Variants of a nanobody designed against a Marinobacterium PqqD family protein

The starting design was a 115-residue nanobody (VHH) whose three CDR loops lay against a mostly helical face of the target, an HPr-rel-A system PqqD family protein from Marinobacterium. All structures and outcomes described here were predicted computationally, and none was tested in the laboratory.

Target sequence: MDELRWYLDFSYAEASRRWQDGAVVFHPLSGDTFELNDLADHLLCCLDGQNPQTTESLIGQAAALYVEIEELPRIVGDTLHLLQECQLVRAL

Starting nanobody: QLQLVESGGGLVQAGGSMRLSCAASRNIISFIVGWHRQAPGKQRELVAKIYFTRTDYADSVKGRFTISRDNTKNTVYLQMNSLKVEDTAVYYCAAFFIYINLEYWGQGTQVTVSS

Predicted structure:
Amino acid sequence: MDELRWYLDFSYAEASRRWQDGAVVFHPLSGDTFELNDLADHLLCCLDGQNPQTTESLIGQAAALYVEIEELPRIVGDTLHLLQECQLVRAL
Amino acid sequence: QLQLVESGGGLVQAGGSMRLSCAASRNIISFIVGWHRQAPGKQRELVAKIYFTRTDYADSVKGRFTISRDNTKNTVYLQMNSLKVEDTAVYYCAAFFIYINLEYWGQGTQVTVSS
């Protein structure tokens, strides 16, 4: 059971530019730029301006939209950990 | 921070077999993992890739090469059978995480097929 609670310490809406199937985010603190697929964009949108959320909560929010992604719970977890390594999300 | 280390290359006679290994420093089941090769004077080309249970192969190696993985060892393999001189190349392991557009490469391992 993953007990981590994920949150952003910046405004994703202000730091990103979105198009039909993805987004680019310019991290205001690190100065790095990242290209994101629509799942990663969605997860950051779910966290933007919100209280910290568990991986389970984020899996639930993704499940209604991304029914085609095989092994979605694992993909969401892996995406969150990689976003953390990129300093785009933090965990409590 | 994902590291990929290829091994298993070397010299082999035509018609022989060889298995390459790509050991990852962390779990890579969610990555598209592929073997690429670059022969002298040629562009690097995809040879085989694996994503969960799905595999895909270049036409030139279909029926001769098999990609597989052992998730308990974080390792992806390329079994190469019926080797030909034209299979001589440096073989690279690469891993791609499509949701953040992250791409990682190993340093390569030489495969030399002699007639």
């Amino acid at each position: 059971m993953d007990e981590l609670r994920w949150y952003l310490d910046f405004s994703y809406a202000e730091a990103s530019r979105r198009w039909q199937d993805g987004a680019v985010v310019f991290h205001p603190l690190s100065g790095d730029t990242f290209e994101l697929n629509d799942l990663a964009d969605h997860l950051l949108c779910c966290l933007d301006g919100q209280n910290p959320q568990t991986t389970e909560s984020l899996i639930g929010q993704a499940a209604a939209l991304y029914v085609e992604i095989e092994e979605l719970p694992r993909i969401v977890g892996d995406t969150l950990h990689l976003l953390q390594e990129c300093q785009l999300v933090r965990a409590l | 921070q994902l590291q990929l280390v290829e091994s298993g290359g070397g010299l082999v006679q035509a018609g022989g077999s060889m298995r390459l290994s790509c050991a990852a420093s962390r779990n890579i089941i969610s990555f598209i993992v592929g073997w690429h090769r670059q022969a002298p004077g040629k562009q690097r080309e995809l040879v085989a890739k694996i994503y969960f249970t799905r595999t895909d192969y270049a036409d030139s190696v279909k029926g001769r090469f098999t990609i597989s993985r052992d998730n308990t060892k974080n390792t992806v393999y390329l079994q190469m059978n019926s080797l030909k001189v034209e299979d001589t190349a440096v073989y690279y392991c690469a891993a791609f995480f499509i949701y953040i557009n992250l791409e990682y490469w190993g340093q390569g391992t030489q495969v030399t097929v002699s007639s």

Residues were numbered sequentially along each chain, without an antibody scheme. In CDR1, Arg26 formed a salt bridge with target Glu85, Ser30 hydrogen-bonded to Asp78, and Ile29 and Phe31 rested on Arg74 and Leu82, respectively. In CDR2, Phe52 lay against target Glu71 and Ile75, and Arg54 paired with Glu70. CDR3 residues Phe97, Tyr99, Ile100 and Leu102 covered a largely nonpolar patch that included target Leu39, Ile75, Thr79 and Leu82, while Asn101 hydrogen-bonded to target Glu35.

R26K/I100K was predicted to diminish binding relative to the starting design, the initial parent sequence. The variant could not be placed reliably on the target. Lysine kept the charge at position 26, but at 100 it put a charge where isoleucine had met target Leu36, Thr79, Leu82 and Leu83. That seemed the likelier cost, although the mutations were not separated.

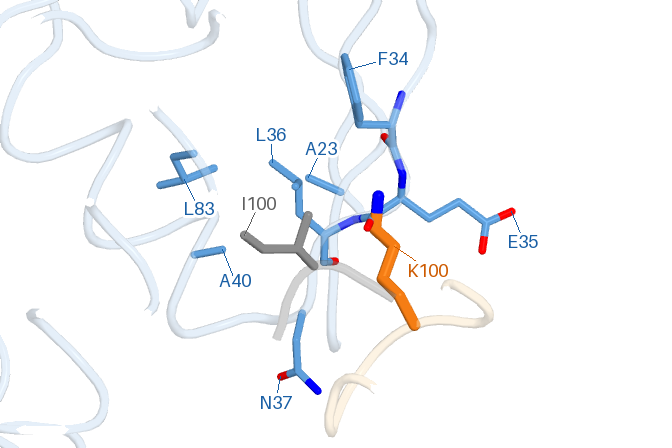
I100K laid onto the earlier design's pose, with the old side chain gray, the new one orange and target residues, including Leu36 and Leu83, blue. These views use one predicted model apiece and draw its polar contacts as dashes; some don't hold up in repeat predictions, and the text doesn't count them.

F31W was predicted to boost binding and became the parent sequence. Tryptophan leaned on target Leu82 as phenylalanine had, and its larger ring may have covered the leucine more fully. Binder Ser30 lost its packing against Asp78 but kept the hydrogen bond.

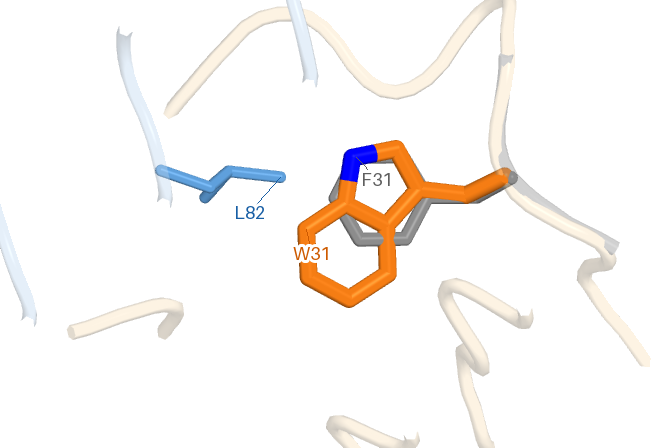
F31W beside target Leu82.

L102I left predicted binding essentially unchanged and was not kept. Either isomer reached target Leu82, and the loss of the hydrogen bond between binder Asn101 and target Glu35 carried no evident net cost.

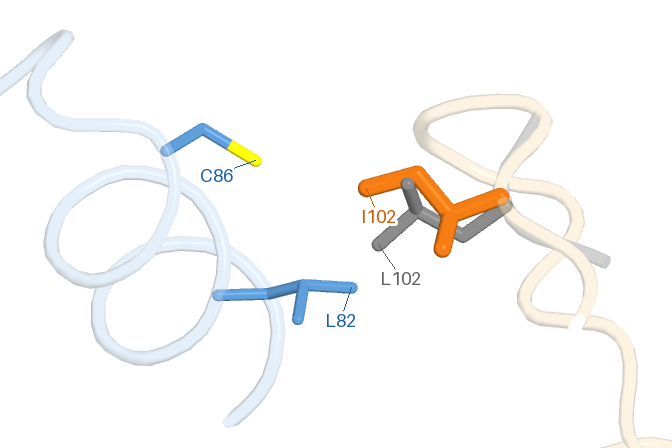
L102I with target Leu82 and Cys86.

F52M/F97I scored far below the parent sequence. No dependable binding mode emerged once both rings were gone, one from target Glu71 and Ile75 and the other from Asp78, Thr79 and Leu82. Flexible methionine and branched isoleucine may have been poor substitutes for flat aromatic surfaces, but either could have caused the drop.

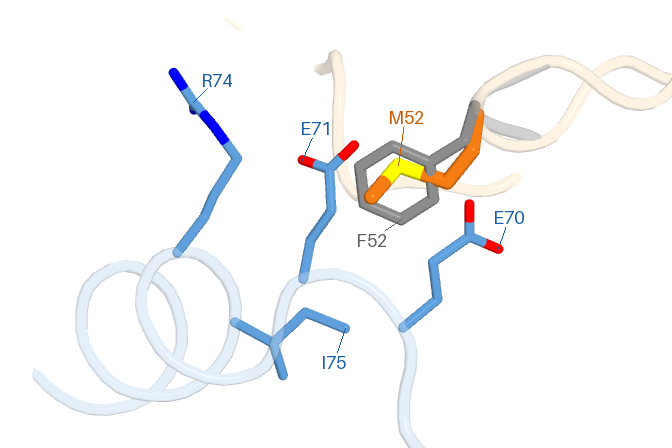
F52M overlaid on the earlier pose, near target Glu71, Arg74 and Ile75.

Y99F was predicted to bind far worse. Binder Tyr99 had made a backbone-to-backbone hydrogen bond with target Asn37 and nestled against Asn37, Leu39, Ile69 and Ile75, whereas the variant's placement was uncertain. Only the hydroxyl had been removed, and no hydrogen bond to the target had been assigned to it, so the contacts did not explain the loss.

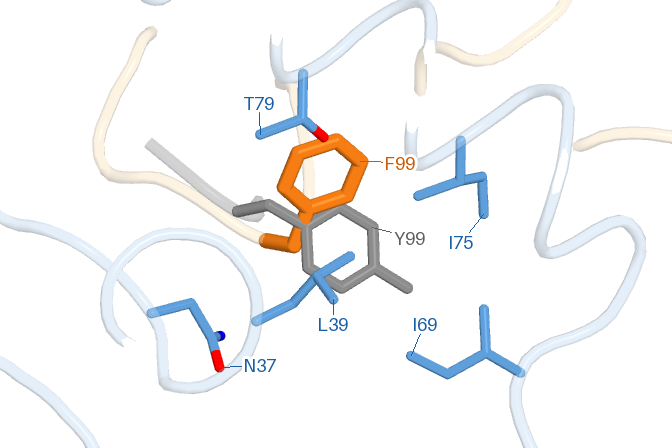
Y99F on the earlier pose, among target Asn37, Leu39, Ile69 and Ile75.

With W31M/F52H, predicted binding was greatly reduced. The parent's Trp31 had covered target Leu82, and Phe52 had met Glu71 and Ile75, but the variant gave no trustworthy complex. A slimmer side chain at 31 and a more polar ring at 52 plausibly weakened nonpolar contact, in unknown shares.

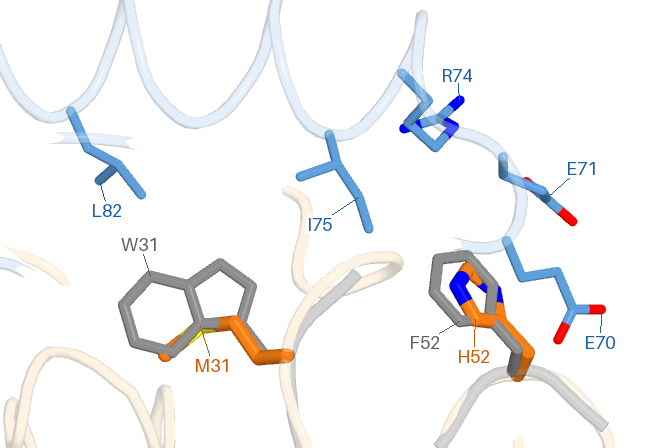
W31M/F52H superposed on the earlier pose, with target Glu71, Ile75 and Leu82.

F97Y improved predicted binding and was carried forward. The ring stayed against target Asp78, Thr79 and Leu82, and the residue gained hydrogen bonds to the Thr79 side chain and to the backbone at Ile75 and Thr79. The added hydroxyl apparently found polar partners on the helix without sacrificing packing.

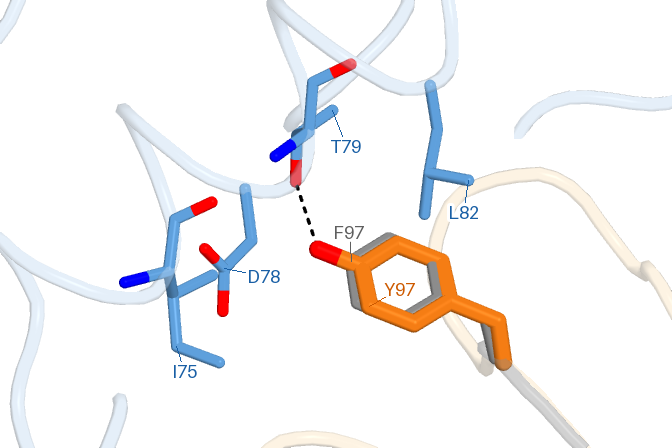
F97Y against target Ile75, Asp78, Thr79 and Leu82.

T53I/Y97R scored far below this new parent. Binder Thr53 had only grazed target Glu70, whereas Tyr97 had been closely engaged with the helix. The new contacts could not be established, but a flexible, charged arginine in place of the ring was the more probable cause.

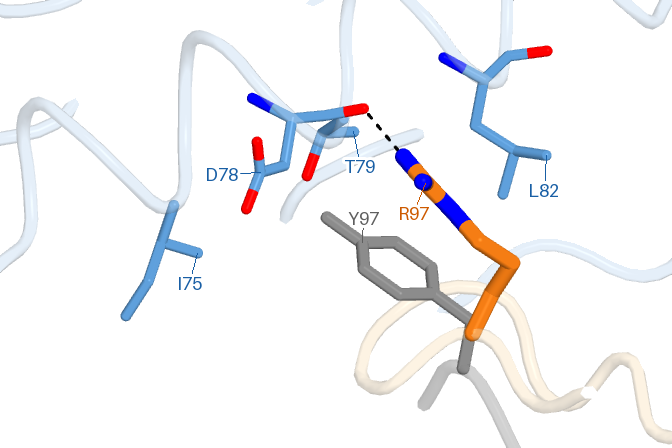
Y97R with target Ile75, Asp78, Thr79 and Leu82.

Y97A was expected to hurt binding severely. Alanine could supply neither the ring's packing nor the hydroxyl's hydrogen bonds, and the nanobody no longer settled convincingly on the target. This single mutation supported the view that position 97 was an anchor.

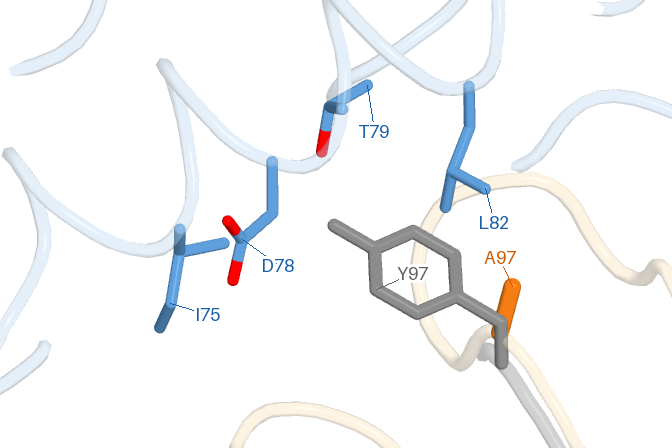
Y97A facing target Ile75, Asp78, Thr79 and Leu82.

I29D/I98H was predicted to bind better and became the parent sequence. Asp29 kept isoleucine's contact with target Arg74 and added a salt bridge. His98 lay against target Asn37 and hydrogen-bonded to it, where Ile98 had made only glancing contact. Binder Tyr97 and Tyr99 gave up packing against Asp78 and Asn37, respectively. Both mutations matched a polar target residue with a polar partner, and neither could be credited alone.

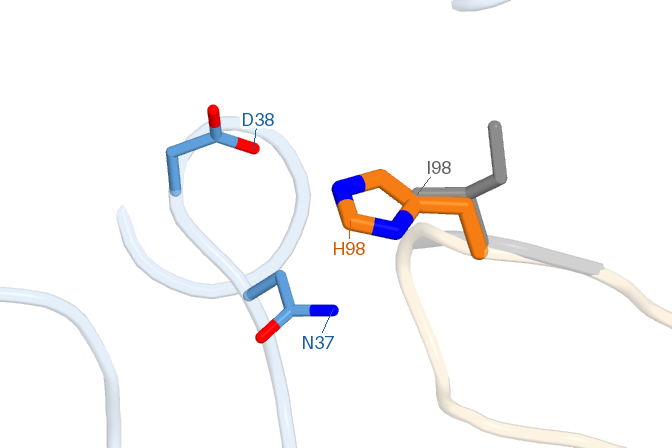
I98H near target Asn37 and Asp38.

Y99I sharply reduced predicted binding. The parent's tyrosine had spanned target Leu39, Ile69 and Ile75, and the variant had no well-defined position. Isoleucine may have been too short, although the earlier phenylalanine result suggested that reach and hydrophobicity were not sufficient either.

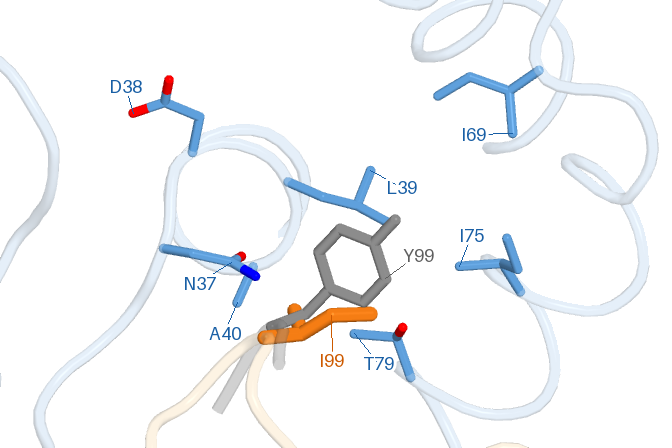
Y99I among target Asn37, Leu39, Ile69 and Ile75.

R26W was predicted to diminish binding greatly. The salt bridge to target Glu85 disappeared, and tryptophan found no consistent contact in its place. This site appeared to reward complementary charge more than bulk.

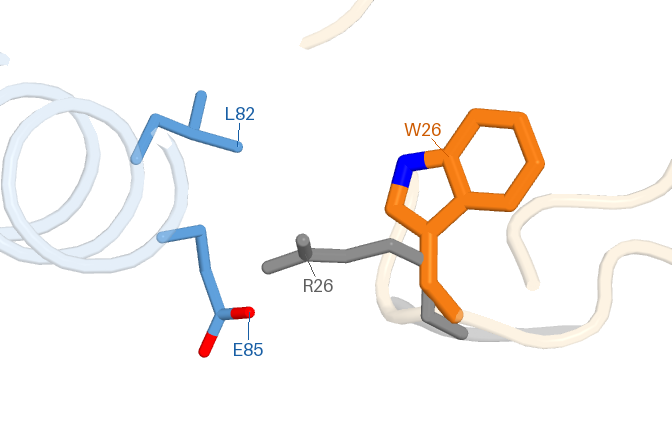
R26W with target Leu82 and Glu85.

Y51R/Y97L scored far below the parent sequence. Binder Tyr51 had only brushed target Ile75, while Tyr97 had hydrogen-bonded to Ile75 and Thr79 and rested on Leu82. The variant's arrangement was unresolved. Leucine's lack of a ring and hydroxyl offered an explanation, though the new charge at 51 could also have contributed.

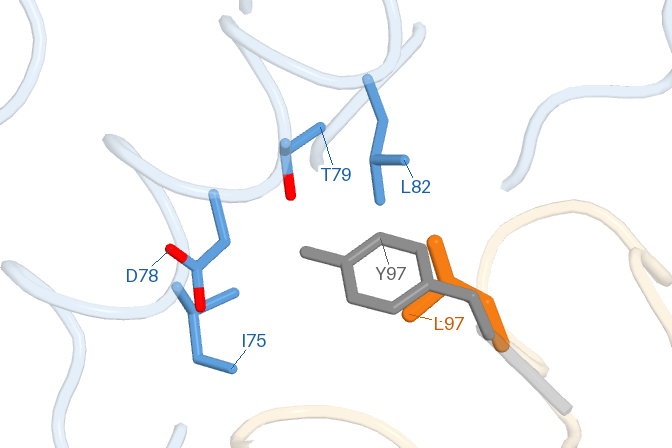
Y97L laid onto the earlier pose, with target Ile75, Thr79 and Leu82.

S30G/L102V was expected to hurt binding substantially. Gly30 lost serine's hydrogen bond to target Asp78 and merely skimmed Ile75, and the shorter Val102 no longer held contact with Leu82. Each truncation removed an interaction, so both may have mattered.

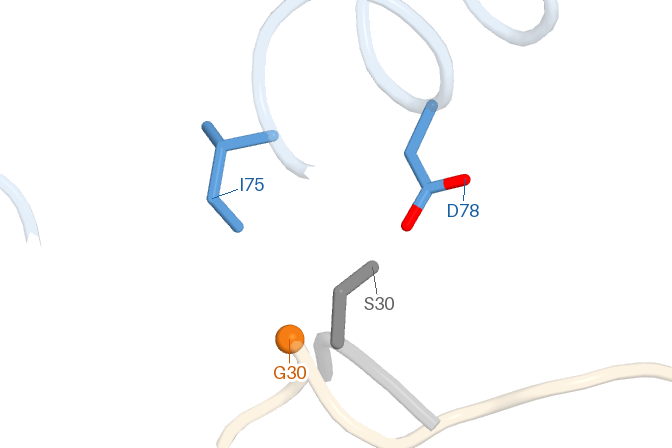
S30G near target Ile75 and Asp78.

S30N was predicted to bind worse. Asparagine preserved a hydrogen bond to target Asp78 and added contact with Ile75, but binder Phe52 lost its contact with Glu71. The larger side chain may have disturbed the fit of neighbouring CDR2.

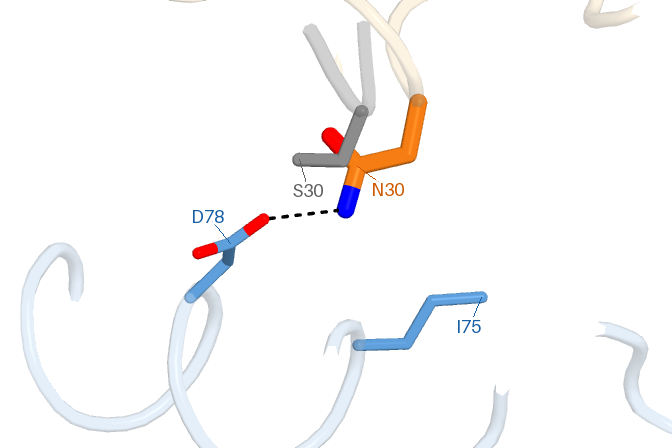
S30N beside target Ile75 and Asp78.

Y97F/L102I reduced predicted binding. Phe97 lay against target Asp78, Thr79 and Leu82 without tyrosine's hydrogen bonds, and Ile102 traded Leu82 for marginal contact with Cys86. Because L102I alone had been neutral in an earlier parent and F97Y had helped, the missing hydroxyl was the likelier cause.

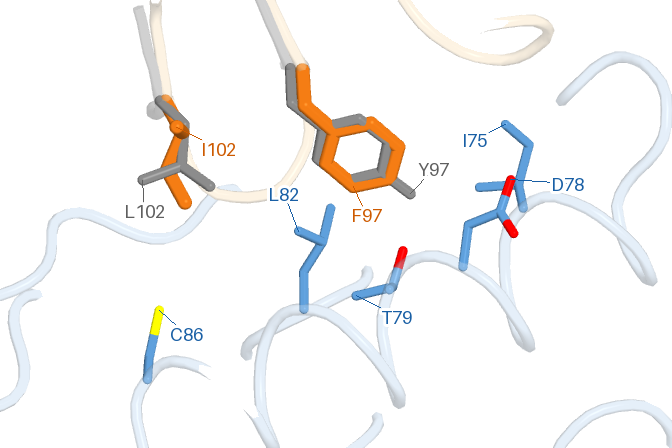
Y97F/L102I with target Asp78, Thr79, Leu82 and Cys86.

For N27V/Y99N, predicted binding was greatly reduced. Binder Asn27 had scarcely reached target Arg74, whereas Tyr99 had covered Leu39, Ile69 and Ile75, a nonpolar cluster ill suited to a small amide. No credible complex was obtained, but the outcome agreed with the other replacements of Tyr99.

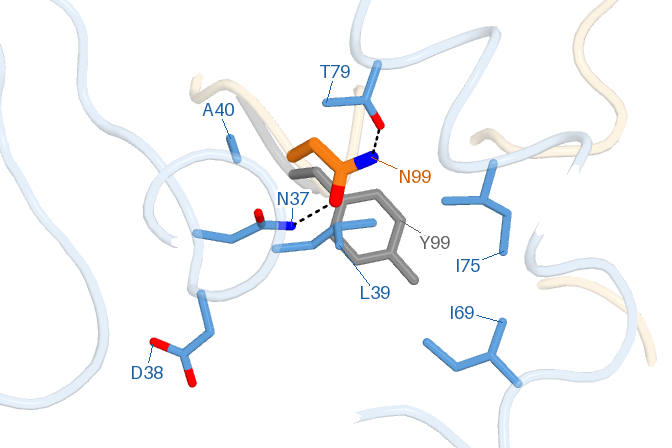
Y99N among target Asn37, Leu39, Ile69 and Ile75.

I28V/D29E scored above the parent sequence and was kept. Neither residue at 28 made lasting contact with the target. Glu29 retained the salt bridge to target Arg74 without aspartate's packing, and binder Phe52 gained contact with that arginine. The longer acid may have allowed Arg74 to lie against the ring, although an indirect effect of Val28 on the loop was also possible.

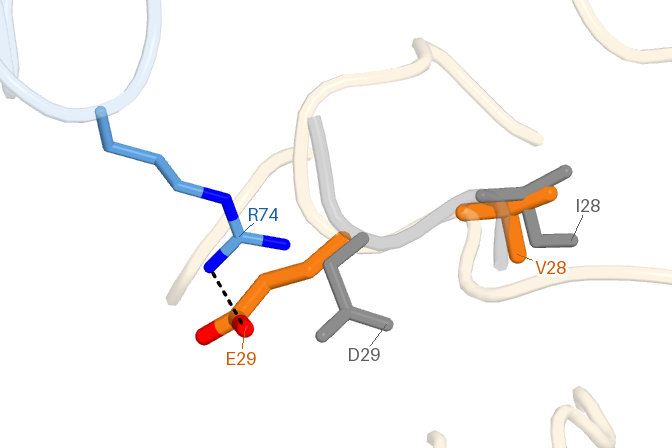
I28V/D29E with target Arg74.

This variant, I28V/I29E/F31W/F97Y/I98H relative to the start, ranked highest in the series. It was predicted to bind far better than the starting design, and its interface was modelled with confidence. In that model, binder Asn27 also hydrogen-bonded to target Arg74, and Asn101 to target Asn37 and the backbone of Glu35.

Final nanobody: QLQLVESGGGLVQAGGSMRLSCAASRNVESWIVGWHRQAPGKQRELVAKIYFTRTDYADSVKGRFTISRDNTKNTVYLQMNSLKVEDTAVYYCAAFYHYINLEYWGQGTQVTVSS

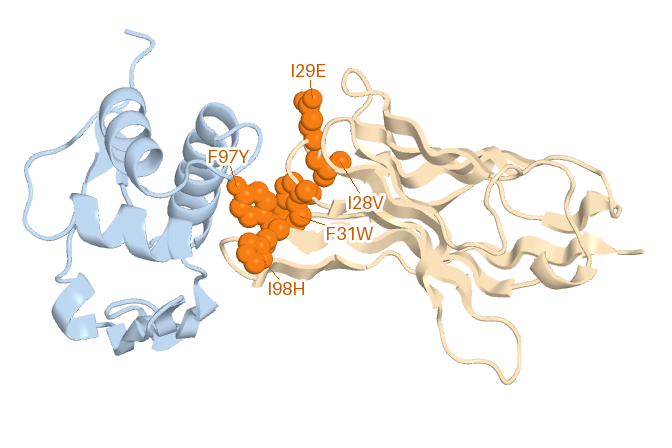
The whole final complex, with the target pale blue, the binder pale orange and the side chains that differ from the start as orange spheres.

Overall, the predictions favored a binder that covered the target's nonpolar patch with CDR3. They called for tyrosine at 97, for both packing and hydrogen bonds near target Thr79, and tyrosine at 99, against Leu39, Ile69 and Ile75. Nonpolar Ile100 suited the site beside target Leu36 and Leu83, as aromatic Phe52 suited Ile75, although these positions were changed only in paired mutations. Tryptophan was preferred to phenylalanine at 31, over target Leu82.

Around that core, the predictions favored complementary polar partners: Arg26 for target Glu85, a compact Ser30 for Asp78 and, on the evidence of paired mutations, an acid at 29 for Arg74 and histidine at 98 for Asn37. They argued against replacing either anchoring tyrosine, even with phenylalanine, exchanging the charge at 26 for bulk, or enlarging Ser30 to asparagine. Variants that put a positive charge at 97 or 100, or shortened positions 30 and 102 together, were also predicted to bind worse.